# Antibody Fv designs against a DUF7352 protein

The target is a DUF7352 domain-containing protein from Desulfogranum.

Target sequence: MKTIRKYHLQPNKHQTIKLPTGSRILGVDAKGEDTPVLWALVDPEKDTELKSLALYATGTELPDDPGHYLGSFQLFDGTLEFHAFEEQTLSTQE

Starting binder, with VH and VL each numbered sequentially: VH: QVHLVQSGSELKKPGASVKVSCKASGYGIIVWTFKWVRQAPGQGLEWMGWIFIFDEEIAYAQGFTGRFVFSLDTSVDTAFLEISSLKTEDTGIYYCATYAVPNNDYIEDDDGGEYVWGRGTLVTVSS VL: QSVLTQPPSASGTPGQSVNISCSGSSSNIGAYYTYWYQQLPGTAPKLLIYRNDKRPSGVPDRFSGSKSDTSASLAISGLRSEDEADYYCATFDKTLIQYLFGGGTKLTVL

Predicted starting complex, target first:
Amino acid sequence: MKTIRKYHLQPNKHQTIKLPTGSRILGVDAKGEDTPVLWALVDPEKDTELKSLALYATGTELPDDPGHYLGSFQLFDGTLEFHAFEEQTLSTQE
Amino acid sequence: QVHLVQSGSELKKPGASVKVSCKASGYGIIVWTFKWVRQAPGQGLEWMGWIFIFDEEIAYAQGFTGRFVFSLDTSVDTAFLEISSLKTEDTGIYYCATYAVPNNDYIEDDDGGEYVWGRGTLVTVSS
Amino acid sequence: QSVLTQPPSASGTPGQSVNISCSGSSSNIGAYYTYWYQQLPGTAPKLLIYRNDKRPSGVPDRFSGSKSDTSASLAISGLRSEDEADYYCATFDKTLIQYLFGGGTKLTVL
């Protein structure tokens, strides 16, 4: 049975998150003033795998291919705005 | 339980420097910012600014853009406030503050976050 | 001089209600959330109200916040002697591009 789980984001540009295999990231939001979160549709009975994420502040330079867009969130009543991406890996090119 | 552990009281002469530390202590916690607040003796609270862990971006409040420097050591979850060329009017209690959440694999019923203030560091500047 | 104006003092008797006002402008309270802090004598400030009217875990429901236009109010019902403290409002100001504290209100419980 699938369910929706929430995960805290780390205050790092690049990070990994442990999700059950086959999970679908639904989006990001800020919960409370300083608590950005990610929602995912997960099957809790599946083993976990690592997903690579990147966060960018609005107006900063991004790589040419930043990956799959997950959404945006704001901190401090909109003073800061961030965008989240699921990063692509190059391992499939070996 | 999350704590902000601040360094001890300081007694300084005018013209010296001081560096106050503020360590976020607690097992498996996430913090995004450290905020700094000054309170002169018998006075109200003054917002000094904040530093973001993400890119170490700093926002100084008006009046704190000169002799005051915020910095981080993210390897030990510690923020620093350095005040150079100390003046007697710098005498006061310096607080750090944050919002800290547990670094769990996922969030169950609530985020478990806490609004946390340090106990303050008294800095006394006198001849 | 504080941009956010609070009365310098307030008083009440046990069991009564008091309101502490915080007057700002369209560049601060009118545009952003208001927060309230309590500072008991000799202690660090403690957050009472966040995002206008929400209480952190552990704050009794006799503390409530509200906001109308460019003013905010902290209400304390069922006043107790341990409520004797300094109270500060806080918000962001888009003109100054910084957070602000009000000047503080010393609450005396008689």

All structures and outcomes here come from computational prediction, not laboratory measurement.

## VL tyrosine 35 to tryptophan

VL Tyr35, in CDR-L1, hydrogen-bonds to target Glu33. The predicted call on tryptophan: no difference. The larger ring rests against Glu33, perhaps offsetting the lost bond. Tyrosine stays.

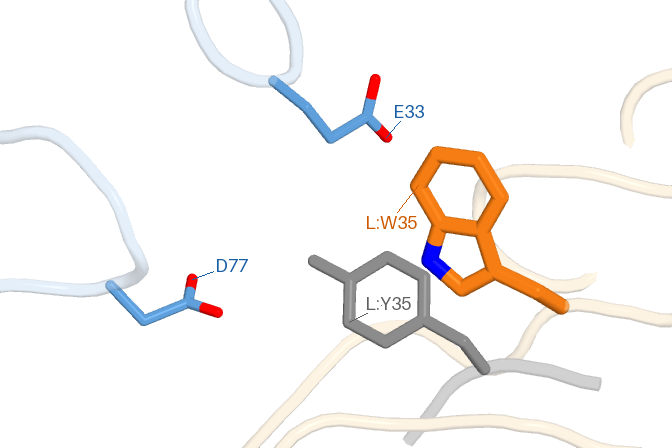
VL tyrosine 35 to tryptophan, with the old side chain gray, the new one orange, and target Glu33 and Asp77 blue. Only one of the repeated predictions is pictured each time, with dashes for its possible hydrogen bonds; some don't hold up in repeat predictions, and the text doesn't count them.

## VH phenylalanine 52 to threonine

VH Phe52, in CDR-H2, lies against target Leu80. Bottom line on threonine: predicted binding is unaffected. It still reaches Leu80, while VH Trp32 picks up target Phe73, so the ring at 52 seems dispensable. The swap is not kept.

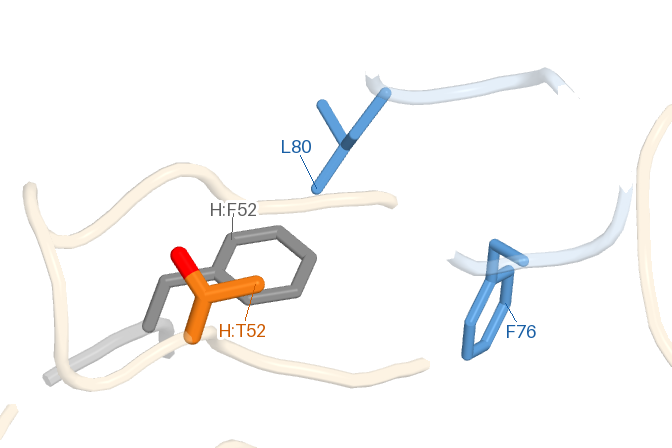
VH phenylalanine 52 to threonine, beside target Phe76 and Leu80.

## VH isoleucine 30 to glutamine and isoleucine 107 to glutamate

VH Ile30, in CDR-H1, touches target Gln10. VH Ile107, in CDR-H3, lies along target Lys6, Tyr7 and His8, hydrogen-bonding backbone to backbone with Lys6. With both swaps, the design is predicted to bind far less readily and is dropped.

Gln30 adds a hydrogen bond to the target Leu9 backbone, but VH Asn103 loses its bond to Gln10. Glu107 keeps the backbone pairing and loses the packing. This strand may prefer a nonpolar partner, though either swap could be responsible.

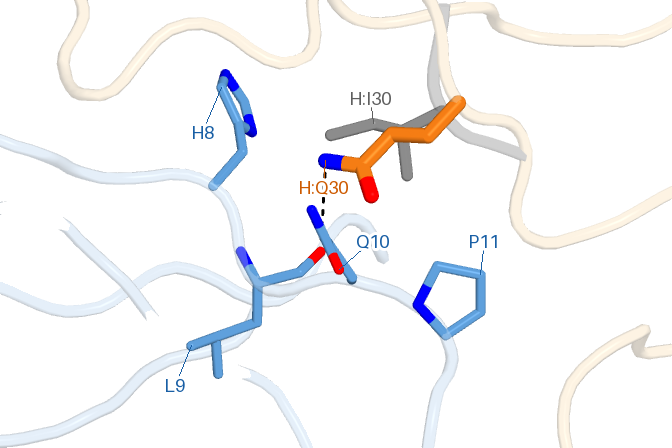
VH isoleucine 30 to glutamine, beside target Leu9, Gln10 and Pro11.

## VH phenylalanine 52 to leucine

This design replaces the VH ring next to target Leu80 with leucine. When it is applied, contact with the target is expected to strengthen, making this the best design so far.

Leu52 meets target Leu75 and Phe82, suggesting that its branched tip fits this hydrophobic patch better. Elsewhere, VH Asp105 forms a salt bridge with target Lys18, while VH Tyr115 and VL Tyr99 hydrogen-bond to target Glu33 and Asp77, respectively.

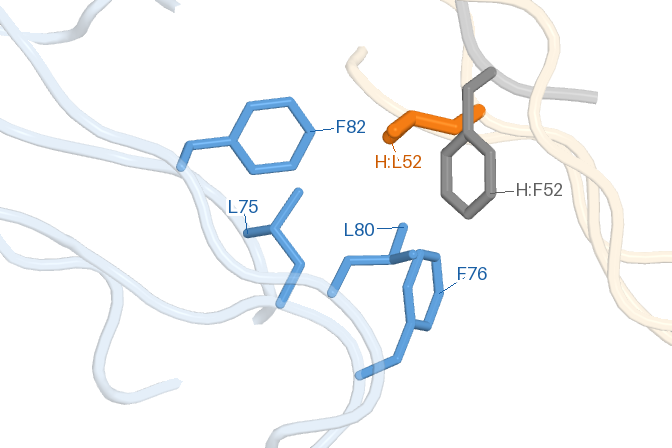
VH phenylalanine 52 to leucine, among target Leu75, Phe76, Leu80 and Phe82.

## VH tryptophan 32 to phenylalanine and proline 102 to leucine; VL tyrosine 50 to asparagine

VH Trp32, in CDR-H1, hydrogen-bonds to the target Leu9 backbone and nestles among target residues including Pro11, Pro36, Leu55 and Leu75. VH Pro102 grazes target His8, and framework VL Tyr50 grazes target Glu33. The predicted call: worse, so none is kept.

Phe32 has no ring NH to donate that bond and falls short of Leu55 and Leu75. The other two positions remain marginal, making the tryptophan's loss a likely but unproven cause.

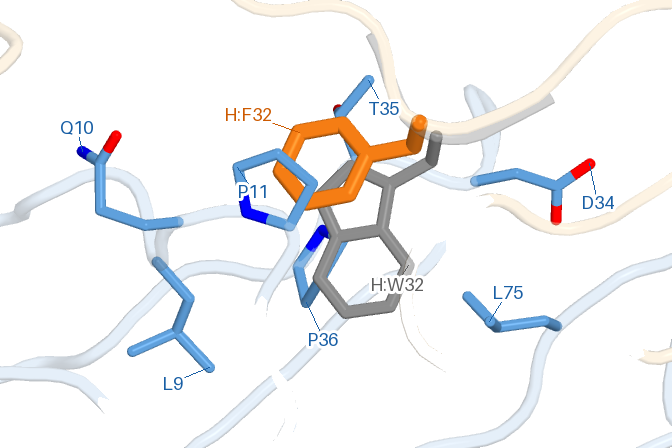
VH tryptophan 32 to phenylalanine, near target Leu9, Pro11, Pro36 and Leu75.

## VH glutamate 57 to lysine

VH Glu57, in CDR-H2, leans on target Leu80. Bottom line on reversing its charge: modelled binding is unaffected, and glutamate stays. Lysine also touches Leu80, probably through the carbon stem that both side chains share.

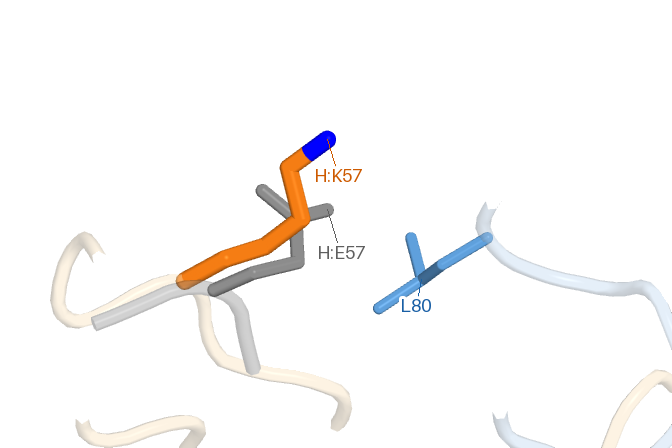
VH glutamate 57 to lysine, beside target Leu80.

## VL tyrosine 99 to arginine

VL Tyr99, in CDR-L3, hydrogen-bonds to target Asp77. With arginine, the design is predicted to bind as before. A salt bridge to Asp77 replaces the bond, but the cost of stripping water from the charges may cancel any gain. Tyrosine stays.

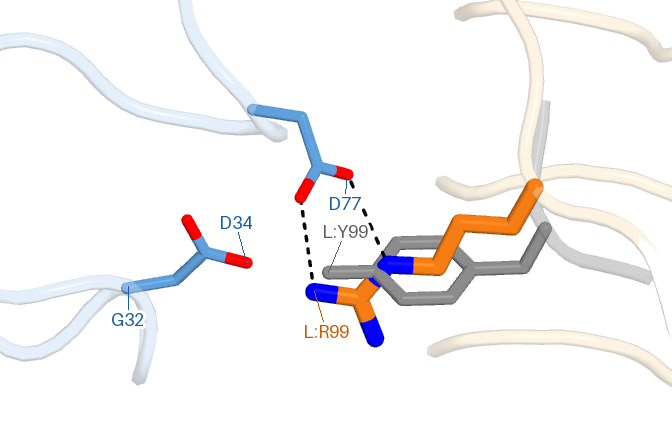
VL tyrosine 99 to arginine, near target Asp34 and Asp77.

## VH leucine 52 to methionine and aspartate 105 to methionine

VH Leu52 touches target Leu75 and Phe82, and VH Asp105, in CDR-H3, pairs with target Lys18. When both swaps are applied, contact is expected to weaken, so neither is kept.

Met52 trades Phe82 for target Phe76. Uncharged Met105 gives up the salt bridge and only brushes target Tyr7. Either loss could matter.

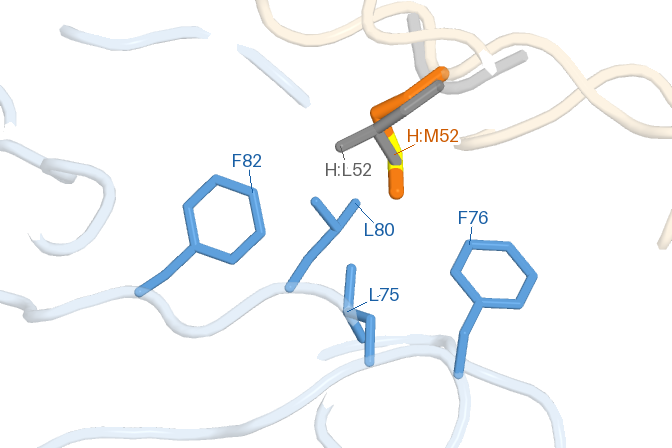
VH leucine 52 to methionine, near target Leu75, Phe76 and Phe82.

## VH valine 31 to isoleucine and isoleucine 107 to valine

VH Val31, in CDR-H1, skims target Pro11, while VH Ile107 lines the target strand from Lys6 to His8. The predicted call: better. This becomes the best design so far.

Ile31 still only skims Pro11, and Val107 retains both the packing and the backbone bond, as suits a β-branched residue beside a strand. The contacts do not explain the gain.

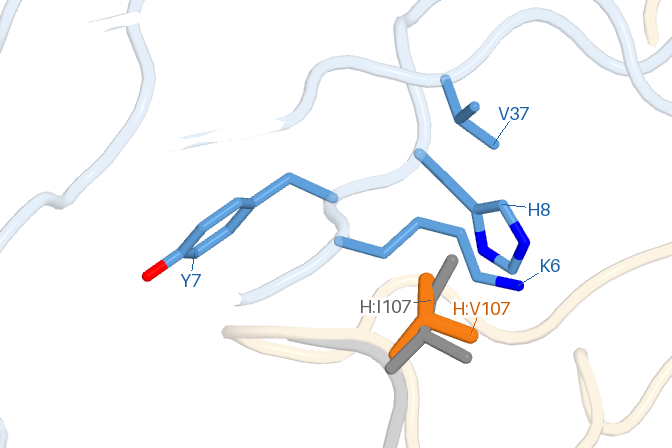
VH isoleucine 107 to valine, along target Lys6, Tyr7 and His8.

## VH glycine 112 to aspartate, glycine 113 to leucine and tyrosine 115 to serine

In CDR-H3, neither glycine has a lasting target contact, while VH Tyr115 touches and hydrogen-bonds to target Glu33. Bottom line on these swaps: improved predicted binding, and all three carry forward.

Asp112 hydrogen-bonds to target His8, and Leu113 settles against Glu33 as Ser115 lets go. New salt bridges join VH Lys35 to target Asp34 and VH Asp110 to target Lys6. Replacing flexible glycines may also steady the loop, but no single swap can be credited.

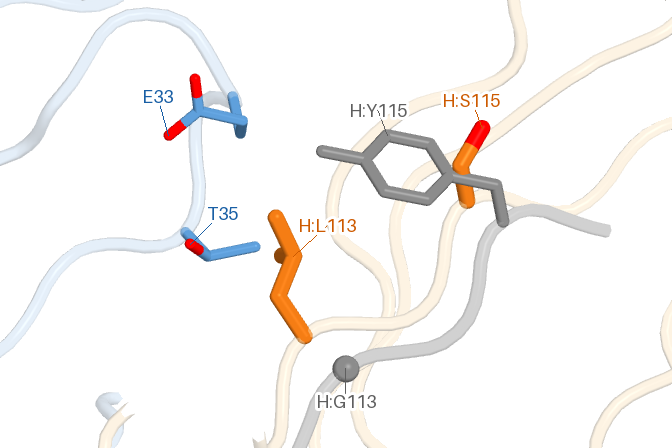
VH glycine 113 to leucine and tyrosine 115 to serine, near target Glu33 and Thr35.

## VH leucine 52 to phenylalanine; VL tyrosine 99 to asparagine

In the best design so far, VH Leu52 contacts target Leu75, Phe76 and Phe82, and VL Tyr99 hydrogen-bonds to target Asp77. With these swaps, the design is predicted to bind much less readily and is dropped.

Phe52 meets Leu75 and target Leu80 but misses Phe76 and Phe82. The shorter Asn99 loses Asp77, and VH Leu113 leaves target Glu33. The earlier comparison at 52 suggests that phenylalanine explains at least part of the decline.

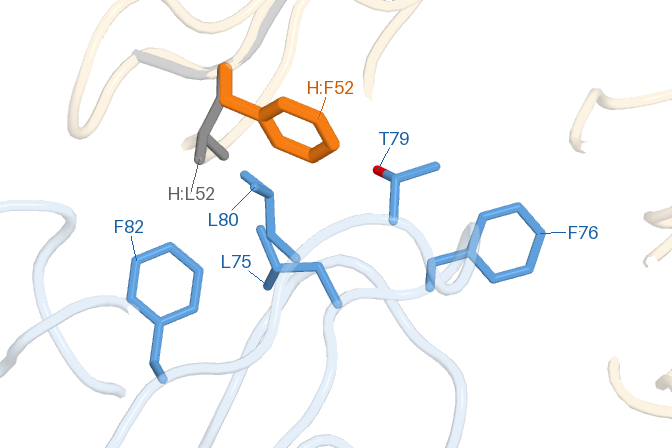
VH leucine 52 to phenylalanine, among target Leu75, Phe76, Leu80 and Phe82.

## VH isoleucine 53 to arginine and leucine 113 to phenylalanine

VH Ile53, in CDR-H2, rests on target Pro11, and VH Leu113 on target Glu33. When both swaps are applied, overall contact is expected to persist unchanged.

Arg53 scarcely reaches Pro11, while Phe113 maintains the Glu33 contact. Both positions appear tolerant, unless their effects cancel. Neither swap is kept.

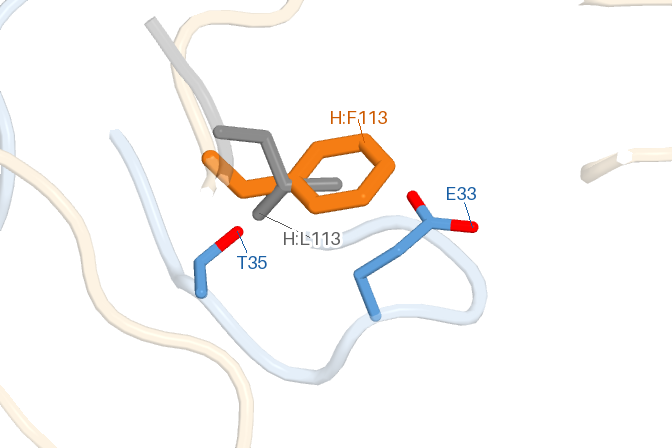
VH leucine 113 to phenylalanine, beside target Glu33 and Thr35.

## VH isoleucine 31 to leucine, leucine 52 to isoleucine and aspartate 112 to serine

VH Ile31 grazes target Pro11, VH Leu52 contacts target Leu75, Phe76 and Phe82, and VH Asp112 bonds to target His8. The predicted call: far worse, and the design is dropped.

Leu31 remains peripheral, and Ser112 loses His8. Ile52, branching nearer the backbone, exchanges Phe76 and Phe82 for target Leu80. Shape at 52 and the missing bond at 112 are both plausible causes.

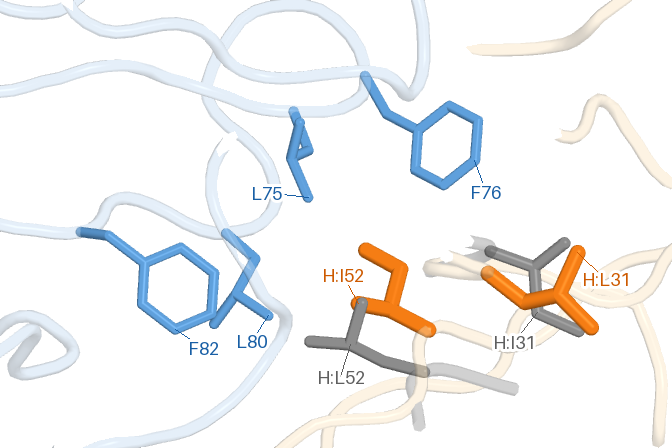
VH leucine 52 to isoleucine and isoleucine 31 to leucine, with target Leu75, Phe76, Leu80 and Phe82.

## VH tyrosine 99 to lysine and valine 101 to histidine; VL tyrosine 32 to leucine

In CDR-H3, VH Tyr99 touches target Glu33, and VH Val101 touches target His8 and Thr35. VL Tyr32, in CDR-L1, meets target Asp77. Bottom line: much poorer predicted binding, so none is kept.

Lys99 forms a salt bridge with Glu33, His101 hydrogen-bonds to His8, and Leu32 still meets Asp77. However, VH Lys35 loses its bridge to target Asp34, VH Leu113 leaves Glu33, and VL Arg51 sits close to the similarly charged target Lys31. Crowded positive charge may outweigh the new bonds.

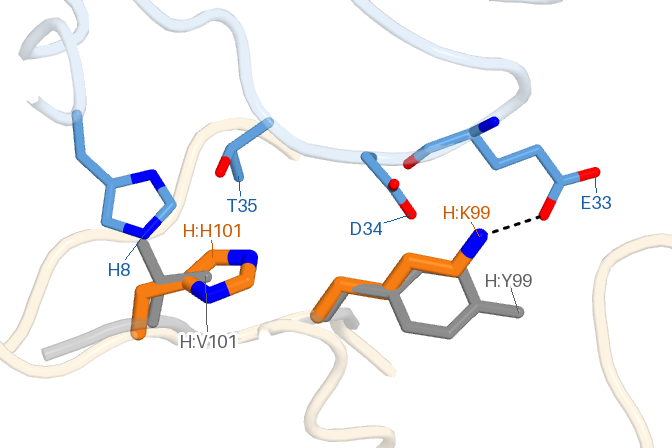
VH valine 101 to histidine and tyrosine 99 to lysine, near target His8, Glu33, Asp34 and Thr35.

## VH phenylalanine 54 to glycine

VH Phe54, in CDR-H2, spans target Pro11, Asn12, Lys13, Leu55 and Phe82. With glycine, the design is predicted to bind as before, and phenylalanine stays.

Gly54 merely brushes Pro11. VH Asp55 now touches Phe82, which may compensate a little but hardly explains why losing the ring is tolerated.

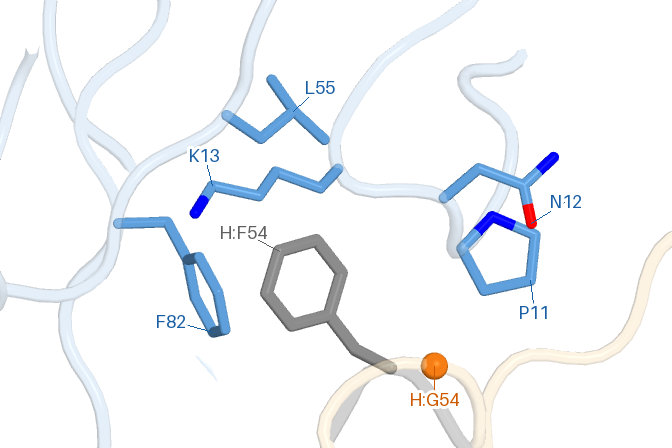
VH phenylalanine 54 to glycine, near target Pro11, Asn12, Lys13, Leu55 and Phe82.

## VH tyrosine 106 to glutamate

VH Tyr106, in CDR-H3, lies against target Arg5 and Tyr7. When glutamate replaces it, overall contact is expected to hold steady. Tyrosine stays.

Glu106 only grazes Arg5, and VH Val107 loses its backbone bond to target Lys6 and its contact with target His8. A new salt bridge from VH Asp112 to Lys6 may offset these losses.

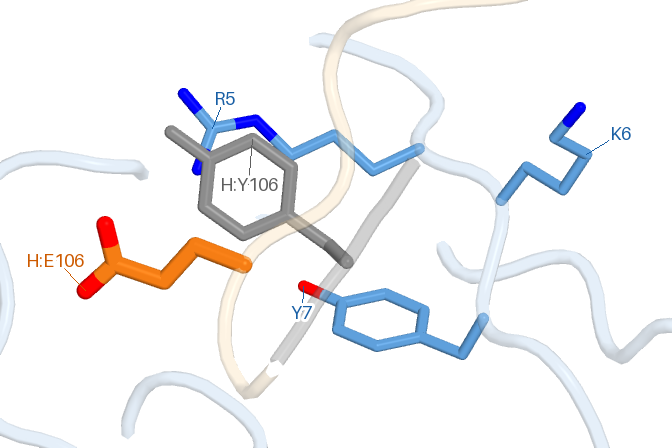
VH tyrosine 106 to glutamate, beside target Arg5, Lys6 and Tyr7.

## The overall best design and what the target favors

The overall best design carries VH Ile31, Leu52, Val107, Asp112, Leu113 and Ser115, with VL unchanged. It is predicted to bind far better than the start, with a confidently modelled interface.

Final sequence: VH: QVHLVQSGSELKKPGASVKVSCKASGYGIIIWTFKWVRQAPGQGLEWMGWILIFDEEIAYAQGFTGRFVFSLDTSVDTAFLEISSLKTEDTGIYYCATYAVPNNDYVEDDDDLESVWGRGTLVTVSS VL: QSVLTQPPSASGTPGQSVNISCSGSSSNIGAYYTYWYQQLPGTAPKLLIYRNDKRPSGVPDRFSGSKSDTSASLAISGLRSEDEADYYCATFDKTLIQYLFGGGTKLTVL

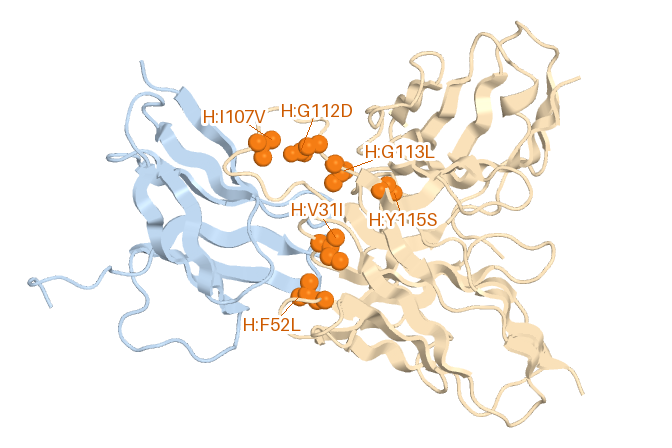
The final complex, with the target pale blue, the binder pale orange, and side chains that differ from the start as orange spheres.

The predictions most clearly favor leucine at VH 52, against target Leu75, Phe76 and Phe82. It is the only residue tried there that reaches Phe82. Evidence from combined swaps also favors tryptophan at VH 32, bonding to the target Leu9 backbone, and a nonpolar β-branched residue at VH 107, along target Lys6 to His8.

Around these positions, the favored designs place aspartates at VH 105 and 112, facing target Lys18 and His8, and VH Lys35 opposite target Asp34. A bulky nonpolar residue at VH 113 rests against target Glu33. VH 54, 57 and 106 tolerate the single swaps tried, so an extensive contact need not be essential.

The predictions disfavor combinations that replace VH Leu52, shrink VH Trp32, put a charge at VH 107 or add positive charge at VH 99. New hydrogen bonds and salt bridges appear to offer little when existing contacts are lost to make them.